Designing an antibody against a Termititenax acetyltransferase

A lysine stands out at this site on a putative acetyltransferase from Termititenax, its positive charge carried on a strand beside a leucine-bearing helix. All structures and binding effects here come from computational prediction, with no laboratory testing.

Target: MHKIITINNCTAGRVEYTIAADELQILDVYVQPEYRRQGLAENALRELFGENPRLNNAYLEVRVSNQAALNLYLKLGFTKTGLRKNYYSTPVEDAVLLRKELTRVV

Starting antibody Fv: VH: QVQLVQSGAEVKKPGSSVKVSCKASGGSISDIIISWVRQAPGQGLEWMGWIITNPSNTNYAQKFQGRVIITADESSNTAYMELNSLKSEDTAVYYCAKLPLSIFLNIDIDDDDDIEIWGQGTMVTVSS VL: DIVLTQTPLSLPVSLGDQASISCRSSQSLLDDDGNNSLHWYLQKPGQSPKLLIYKASERYSGVPDRFSGSGSGTDFTLKISRVEAEDLGVYFCSQINLSIKMTFGAGTKLELK

The predicted pose of the binder on its target:
Amino acid sequence: MHKIITINNCTAGRVEYTIAADELQILDVYVQPEYRRQGLAENALRELFGENPRLNNAYLEVRVSNQAALNLYLKLGFTKTGLRKNYYSTPVEDAVLLRKELTRVV
Amino acid sequence: QVQLVQSGAEVKKPGSSVKVSCKASGGSISDIIISWVRQAPGQGLEWMGWIITNPSNTNYAQKFQGRVIITADESSNTAYMELNSLKSEDTAVYYCAKLPLSIFLNIDIDDDDDIEIWGQGTMVTVSS
Amino acid sequence: DIVLTQTPLSLPVSLGDQASISCRSSQSLLDDDGNNSLHWYLQKPGQSPKLLIYKASERYSGVPDRFSGSGSGTDFTLKISRVEAEDLGVYFCSQINLSIKMTFGAGTKLELK
């Protein structure tokens, strides 16, 4: 599934994700270089959470070296749940496992 | 490079409040975790709390819960630590710090941008 | 809260000596990934603390290899193989993790005899 990131009706990036039961798995977040550092990824993820009010958790994996993504997800309320050794290839790298509890307002 | 510059020394009376500022330059406070640590004269280090900005996600040491308020203003790129109901025991140097993200996540990161930065410290003296 | 107990509180040395500082945690600091959330800092007079060792045994950037950390779970040790004048100051162990509250040991003053 995809959520397209737009600015002024132009495509600026995307969020790739799956939903299984009440669990959201974020697979990839991409913003084109010329649109980065404008909060577009953050806003798109907050919109995705708001559009899916029945979800309990969001999950993702991120390269340990990807400090920008780690900071973004921590800002969004994700917390570390584990580490997956040698998860990535080209180059080989560990993944940080992150989880956000999604709270539904009644 | 990222730098943290704190507000100047303050002299306060018991029962009053102090608000110490920590201005970041060379980077955004929304991209870092700011910790607050104090040190009484001749004493050890005490962690007070940390903040991740927007939405405010704070964690306070139990000793300071109910007396400390840690905030951040992204528009001024400044974090704040407010300590209420001051006592003579609150006389200390107050530091803000950006610690390496690898420490907070308990992971191995070999990243030149994952560096330790401390403010210069703010002396707060509480005396009658 | 996790309590960190350092011993000794004062460690007199001569230059060139080996120094050893102990830190004991009230709870295990070993996570499910096999990493220990125990860190070591040096504070020299009039300076802010400086990170030396993180995750019990990993040297921070620019830290000389005469510093080494060891231990797991509840018992940790910082060793200096050959003390130099620039190593004098107060050493703190610390537990730092987003999942729990951060704490510091009381400190160990490394000083000349």

Numbering is sequential along each chain. Antibody residues and mutations are marked HC (heavy chain) or LC (light chain); unmarked residues are the target's. Initially, LC D31 and LC D33 form salt bridges with K80, while HC L101, HC L105 and HC I107 cover nearby hydrophobic side chains. Each variant is compared with the reference, the best design so far.

1. HC L101->R replaces a leucine resting on L70, and LC N35->I a residue without steady contact. How does the predicted binding stack up against the reference? Behind it. No reliable pose emerges. Arginine may be ill suited to hydrophobic L70, though either mutation could be responsible.

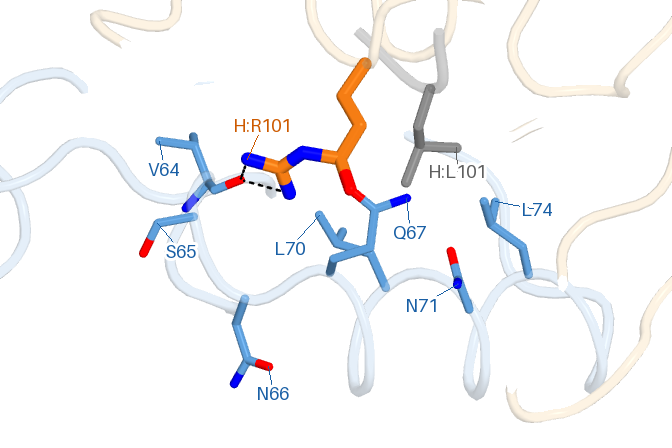
HC L101->R near target Q67, L70, N71 and L74, with the old side chain gray, the new one orange and target residues blue. Each close-up shows one of several predicted models, with close polar atoms joined by dashes; the description keeps to bonds found in a majority of the models.

2. LC D33->E lengthens an acid that pairs with K80, lies against G82 and L83, and hydrogen-bonds to the L83 backbone. Is the predicted binding stronger or weaker? Neither, so the reference stays. Glutamate keeps these contacts, suggesting room for either acid.

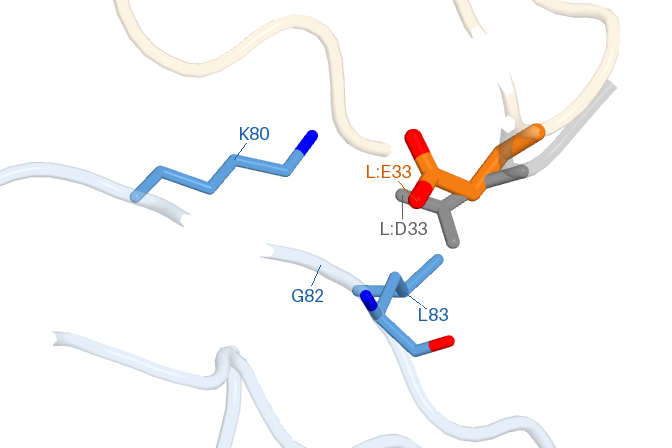
LC D33->E with target K80, G82 and L83.

3. LC D33->E returns with HC N54->Y, HC D110->K and LC L98->Q. HC N54 grazes E42, R46 and K75, HC D110 has no steady partner, and LC L98 leans on L74. True or false: predicted binding changes very little. False; it improves, and this becomes the reference. The tyrosine settles against K75, the glutamine brushes K80, the lysine finds no steady partner, and the glutamate loses the salt bridge. Tyrosine packing may help, but no mutation can take sole credit.

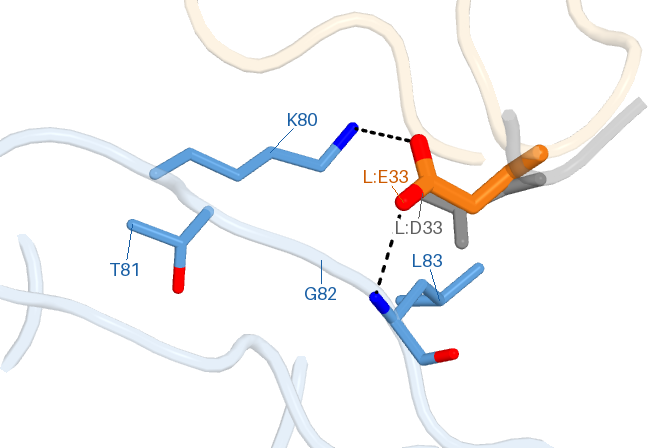
LC D33->E with target K80, T81, G82 and L83.

4. HC Y54->H replaces the ring against K75, and HC L101->V shortens a side chain touching Q67 and L70. If built, would this variant be expected to beat the reference? Most likely, yes, and it takes over. Histidine makes no steady contact, but valine adds N71 and L74, perhaps letting the helix sit closer. HC S30 and HC T53 gain hydrogen bonds to K75, while HC D31 and HC D111 lose theirs to N71 and Q67.

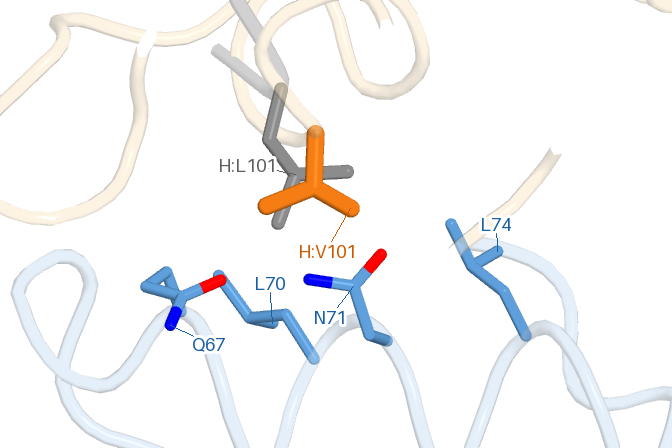
HC L101->V with target Q67, L70, N71 and L74.

5. HC S30->N alters a residue whose backbone hydrogen-bonds to K75. Is predicted binding up, down or flat? Flat, leaving the reference unchanged. Asparagine only skims K75, and HC E74 loses its salt bridge there, so these contacts appear dispensable.

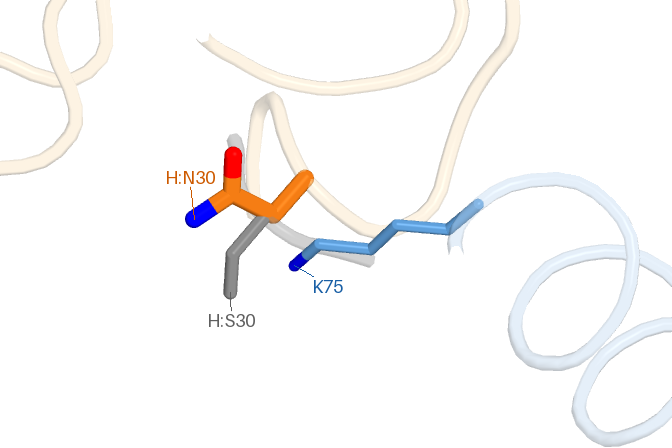
HC S30->N with target K75.

6. This variant combines HC T53->E, L105->A, K110->N and D114->V. In the reference, HC T53 touches K75 and L76; HC L105 covers L70, L74 and K80; HC K110 meets V64 and S65; and HC D114 meets Q67. Is the change predicted to be neutral? No, it is severely detrimental, with no dependable pose. Losing the leucine's hydrophobic bulk is a plausible cause among several.

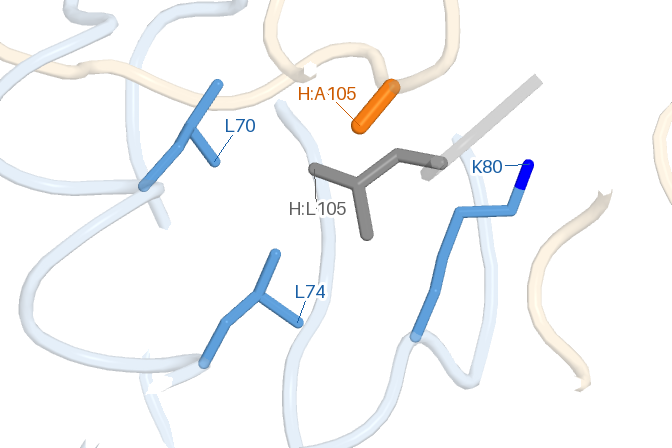
HC L105->A, overlaid on the earlier pose, with target L70, L74 and K80.

7. HC D111->H replaces an acid touching S65 and hydrogen-bonding to the Q67 backbone, and LC D31->Y one paired with K80. How does the modelled binding compare? Far behind the reference, and the pose is uncertain. Tyrosine cannot form the salt bridge, although the histidine may also contribute.

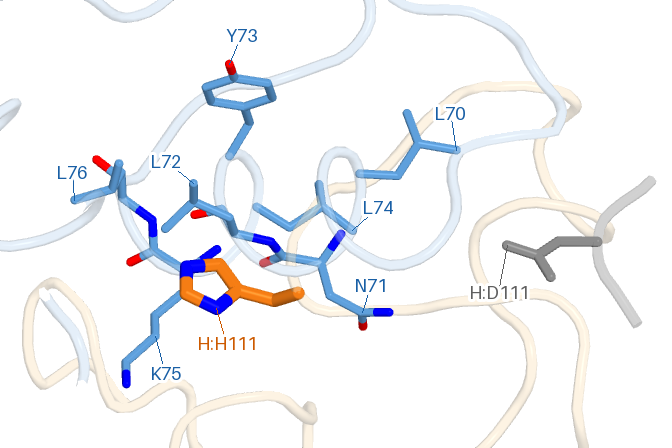
HC D111->H, overlaid on the earlier pose, with target L70, N71, L74 and K75.

8. HC S102->A removes a hydroxyl from a residue without steady target contact. Is the predicted binder stronger or weaker? Stronger, making it the reference. Alanine has no steady partner either. HC N57 gains a hydrogen bond to the L74 backbone, while HC S30 and HC T53 lose theirs to K75. The benefit is probably indirect, perhaps through loop shape.

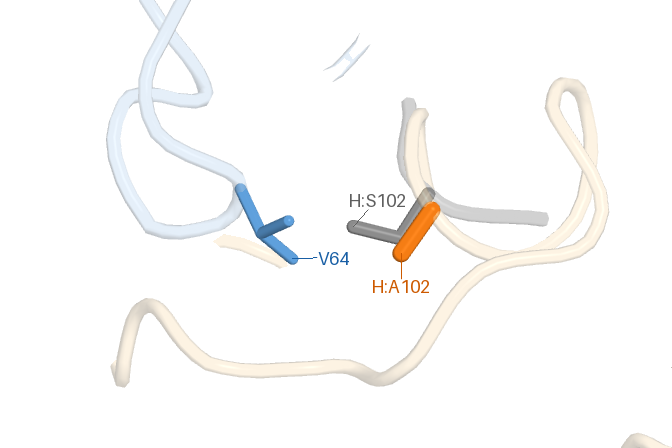
HC S102->A with target V64.

9. HC L99->I joins the reversions HC V101->L, A102->S and K110->D. HC V101 touches Q67, L70 and N71, HC K110 touches V64 and S65, and the others lack steady contacts. True or false: predicted binding hardly moves. False; it deteriorates. Leucine misses N71, aspartate has no steady partner, and HC I107 and HC D114 leave V64 and Q67. A new hydrogen bond from HC D111 to Q67 apparently cannot offset the lost packing.

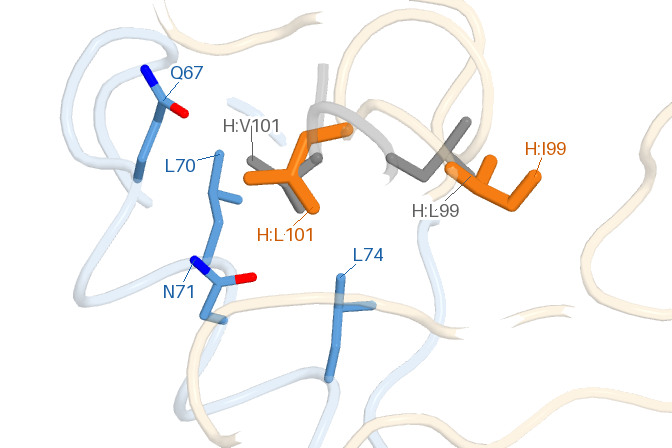
HC V101->L and HC L99->I with target Q67, L70, N71 and L74.

10. HC S30->N, at a serine now just grazing K75, accompanies HC V101->L, against Q67, L70 and N71. Would this variant be expected to outbind the reference? Probably not; it falls far short. Yet leucine keeps valine's partners and the asparagine backbone hydrogen-bonds to K75, so the contacts do not explain the drop.

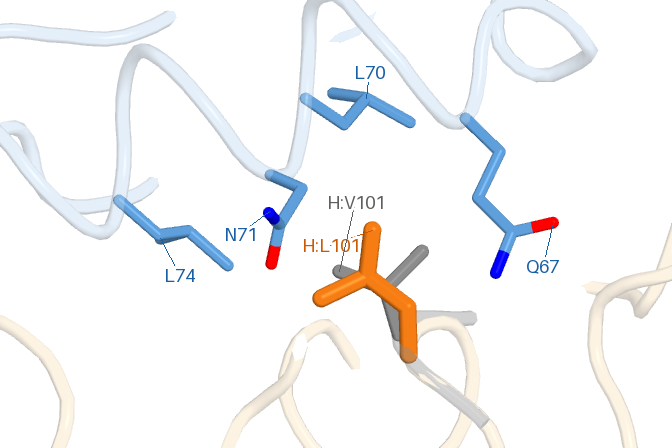
HC V101->L with target Q67, L70, N71 and L74.

11. HC V101->L now comes alone, at the same helix contact. Up, down or flat for predicted binding? Down. Leucine trades N71 for L74, and HC D114 gains a hydrogen bond to Q67. This isolates a preference for valine, probably because its compact shape fits the helix better.

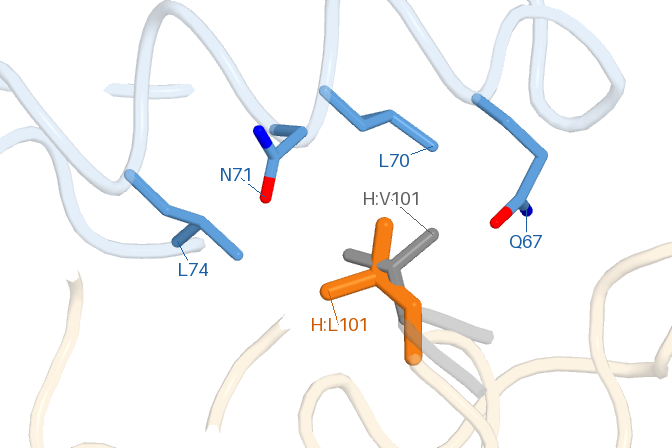
HC V101->L beside target Q67, L70, N71 and L74.

12. HC D31->E, I33->V, V101->I and D114->F come together. HC D31 pairs with R37, HC I33 brushes N71 and L74, HC V101 rests on the helix, and HC D114 touches Q67. Is the predicted effect neutral? No, it is very harmful, leaving no trustworthy pose. Added bulk near Q67 may crowd the helix, but the causes cannot be separated.

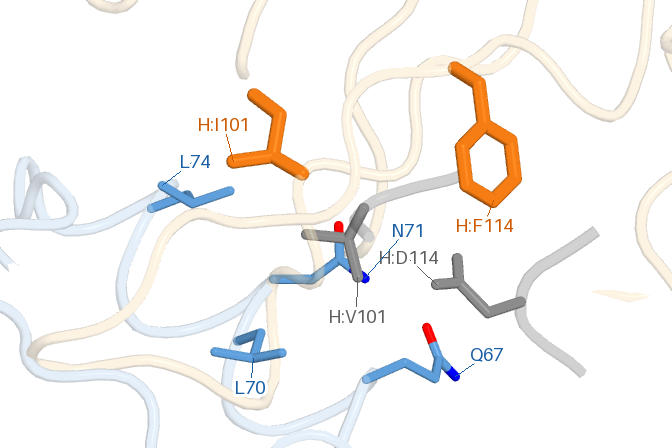
HC V101->I and HC D114->F, overlaid on the earlier pose, with target Q67, L70, N71 and L74.

13. HC S28->N changes a residue without steady contact, and HC I33->R one lightly touching N71 and L74. Where does predicted binding stand against the reference? Far behind, with no convincing pose. A long, charged arginine may fit poorly beside L74, though it is not tested alone.

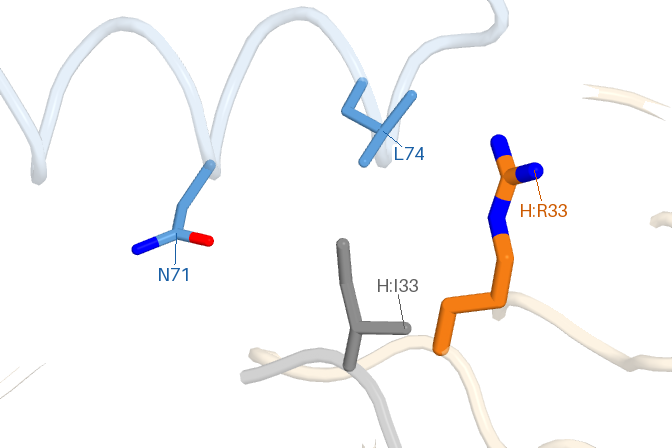
HC I33->R with target N71 and L74.

14. This variant carries HC S30->N, D31->G, I107->T and D111->E. HC S30 skims K75, HC D31 pairs with R37, HC I107 lies against V64 and K80, and HC D111 meets Q67. Is predicted binding stronger or weaker? Much weaker, and the pose is unresolved. Losing a salt bridge and putting polar threonine beside V64 could both matter.

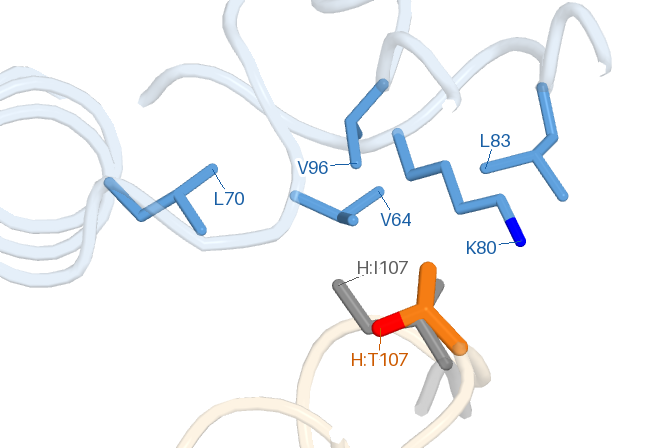
HC I107->T with target V64, L70, K80, L83 and V96.

15. HC H54->Y replaces a histidine grazing R46 and K75, and LC I100->T a residue without steady contact. True or false: predicted binding barely changes. False; it improves, giving a new reference. Tyrosine only brushes K75 and threonine has no steady partner, so the contacts leave the gain unexplained.

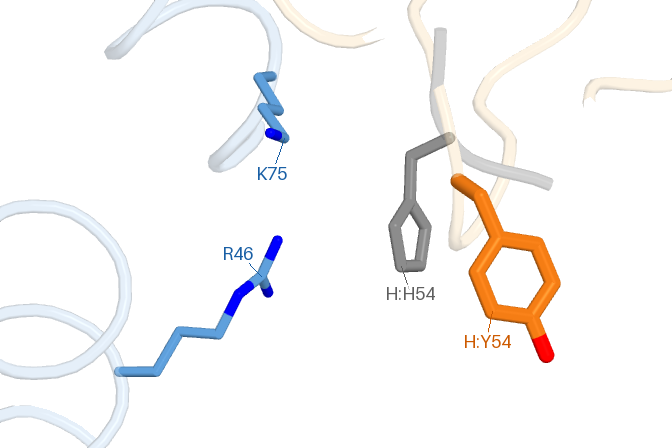
HC H54->Y with target R46 and K75.

Variant 15 is the best overall, with a confidently modelled interface and far better predicted binding than the start. It carries HC N54->Y, L101->V, S102->A and D110->K, plus LC D33->E, L98->Q and I100->T.

Final design: VH: QVQLVQSGAEVKKPGSSVKVSCKASGGSISDIIISWVRQAPGQGLEWMGWIITYPSNTNYAQKFQGRVIITADESSNTAYMELNSLKSEDTAVYYCAKLPVAIFLNIDIKDDDDIEIWGQGTMVTVSS VL: DIVLTQTPLSLPVSLGDQASISCRSSQSLLDDEGNNSLHWYLQKPGQSPKLLIYKASERYSGVPDRFSGSGSGTDFTLKISRVEAEDLGVYFCSQINQSTKMTFGAGTKLELK

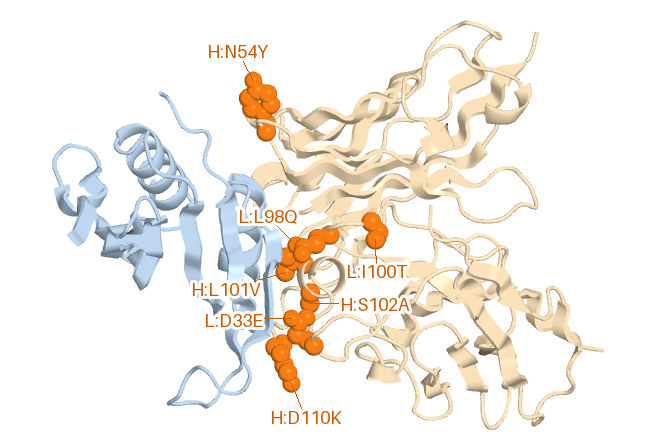
The final complex, with the target pale blue, the antibody pale orange and side chains that differ from the start as orange spheres.

The predictions favor acids beside K80: LC D31, and aspartate or glutamate at LC 33. LC Q98 and the HC L105 backbone add hydrogen bonds there. They also favor hydrophobic cover for V64, L70 and L74, shared among HC I52, F104, L105 and I107. HC K110 rests on V64 and S65, and HC D111 and D114 border Q67.

The clearest preferences are compact valine over leucine at HC 101, against the helix, and alanine over serine at HC 102. Contacts around K75 seem more adjustable. The predictions argue against arginine at HC 33 or 101, shrinking HC L105, making HC I107 polar, or removing the charge of LC D31, though each of these warnings rests on a variant with several mutations.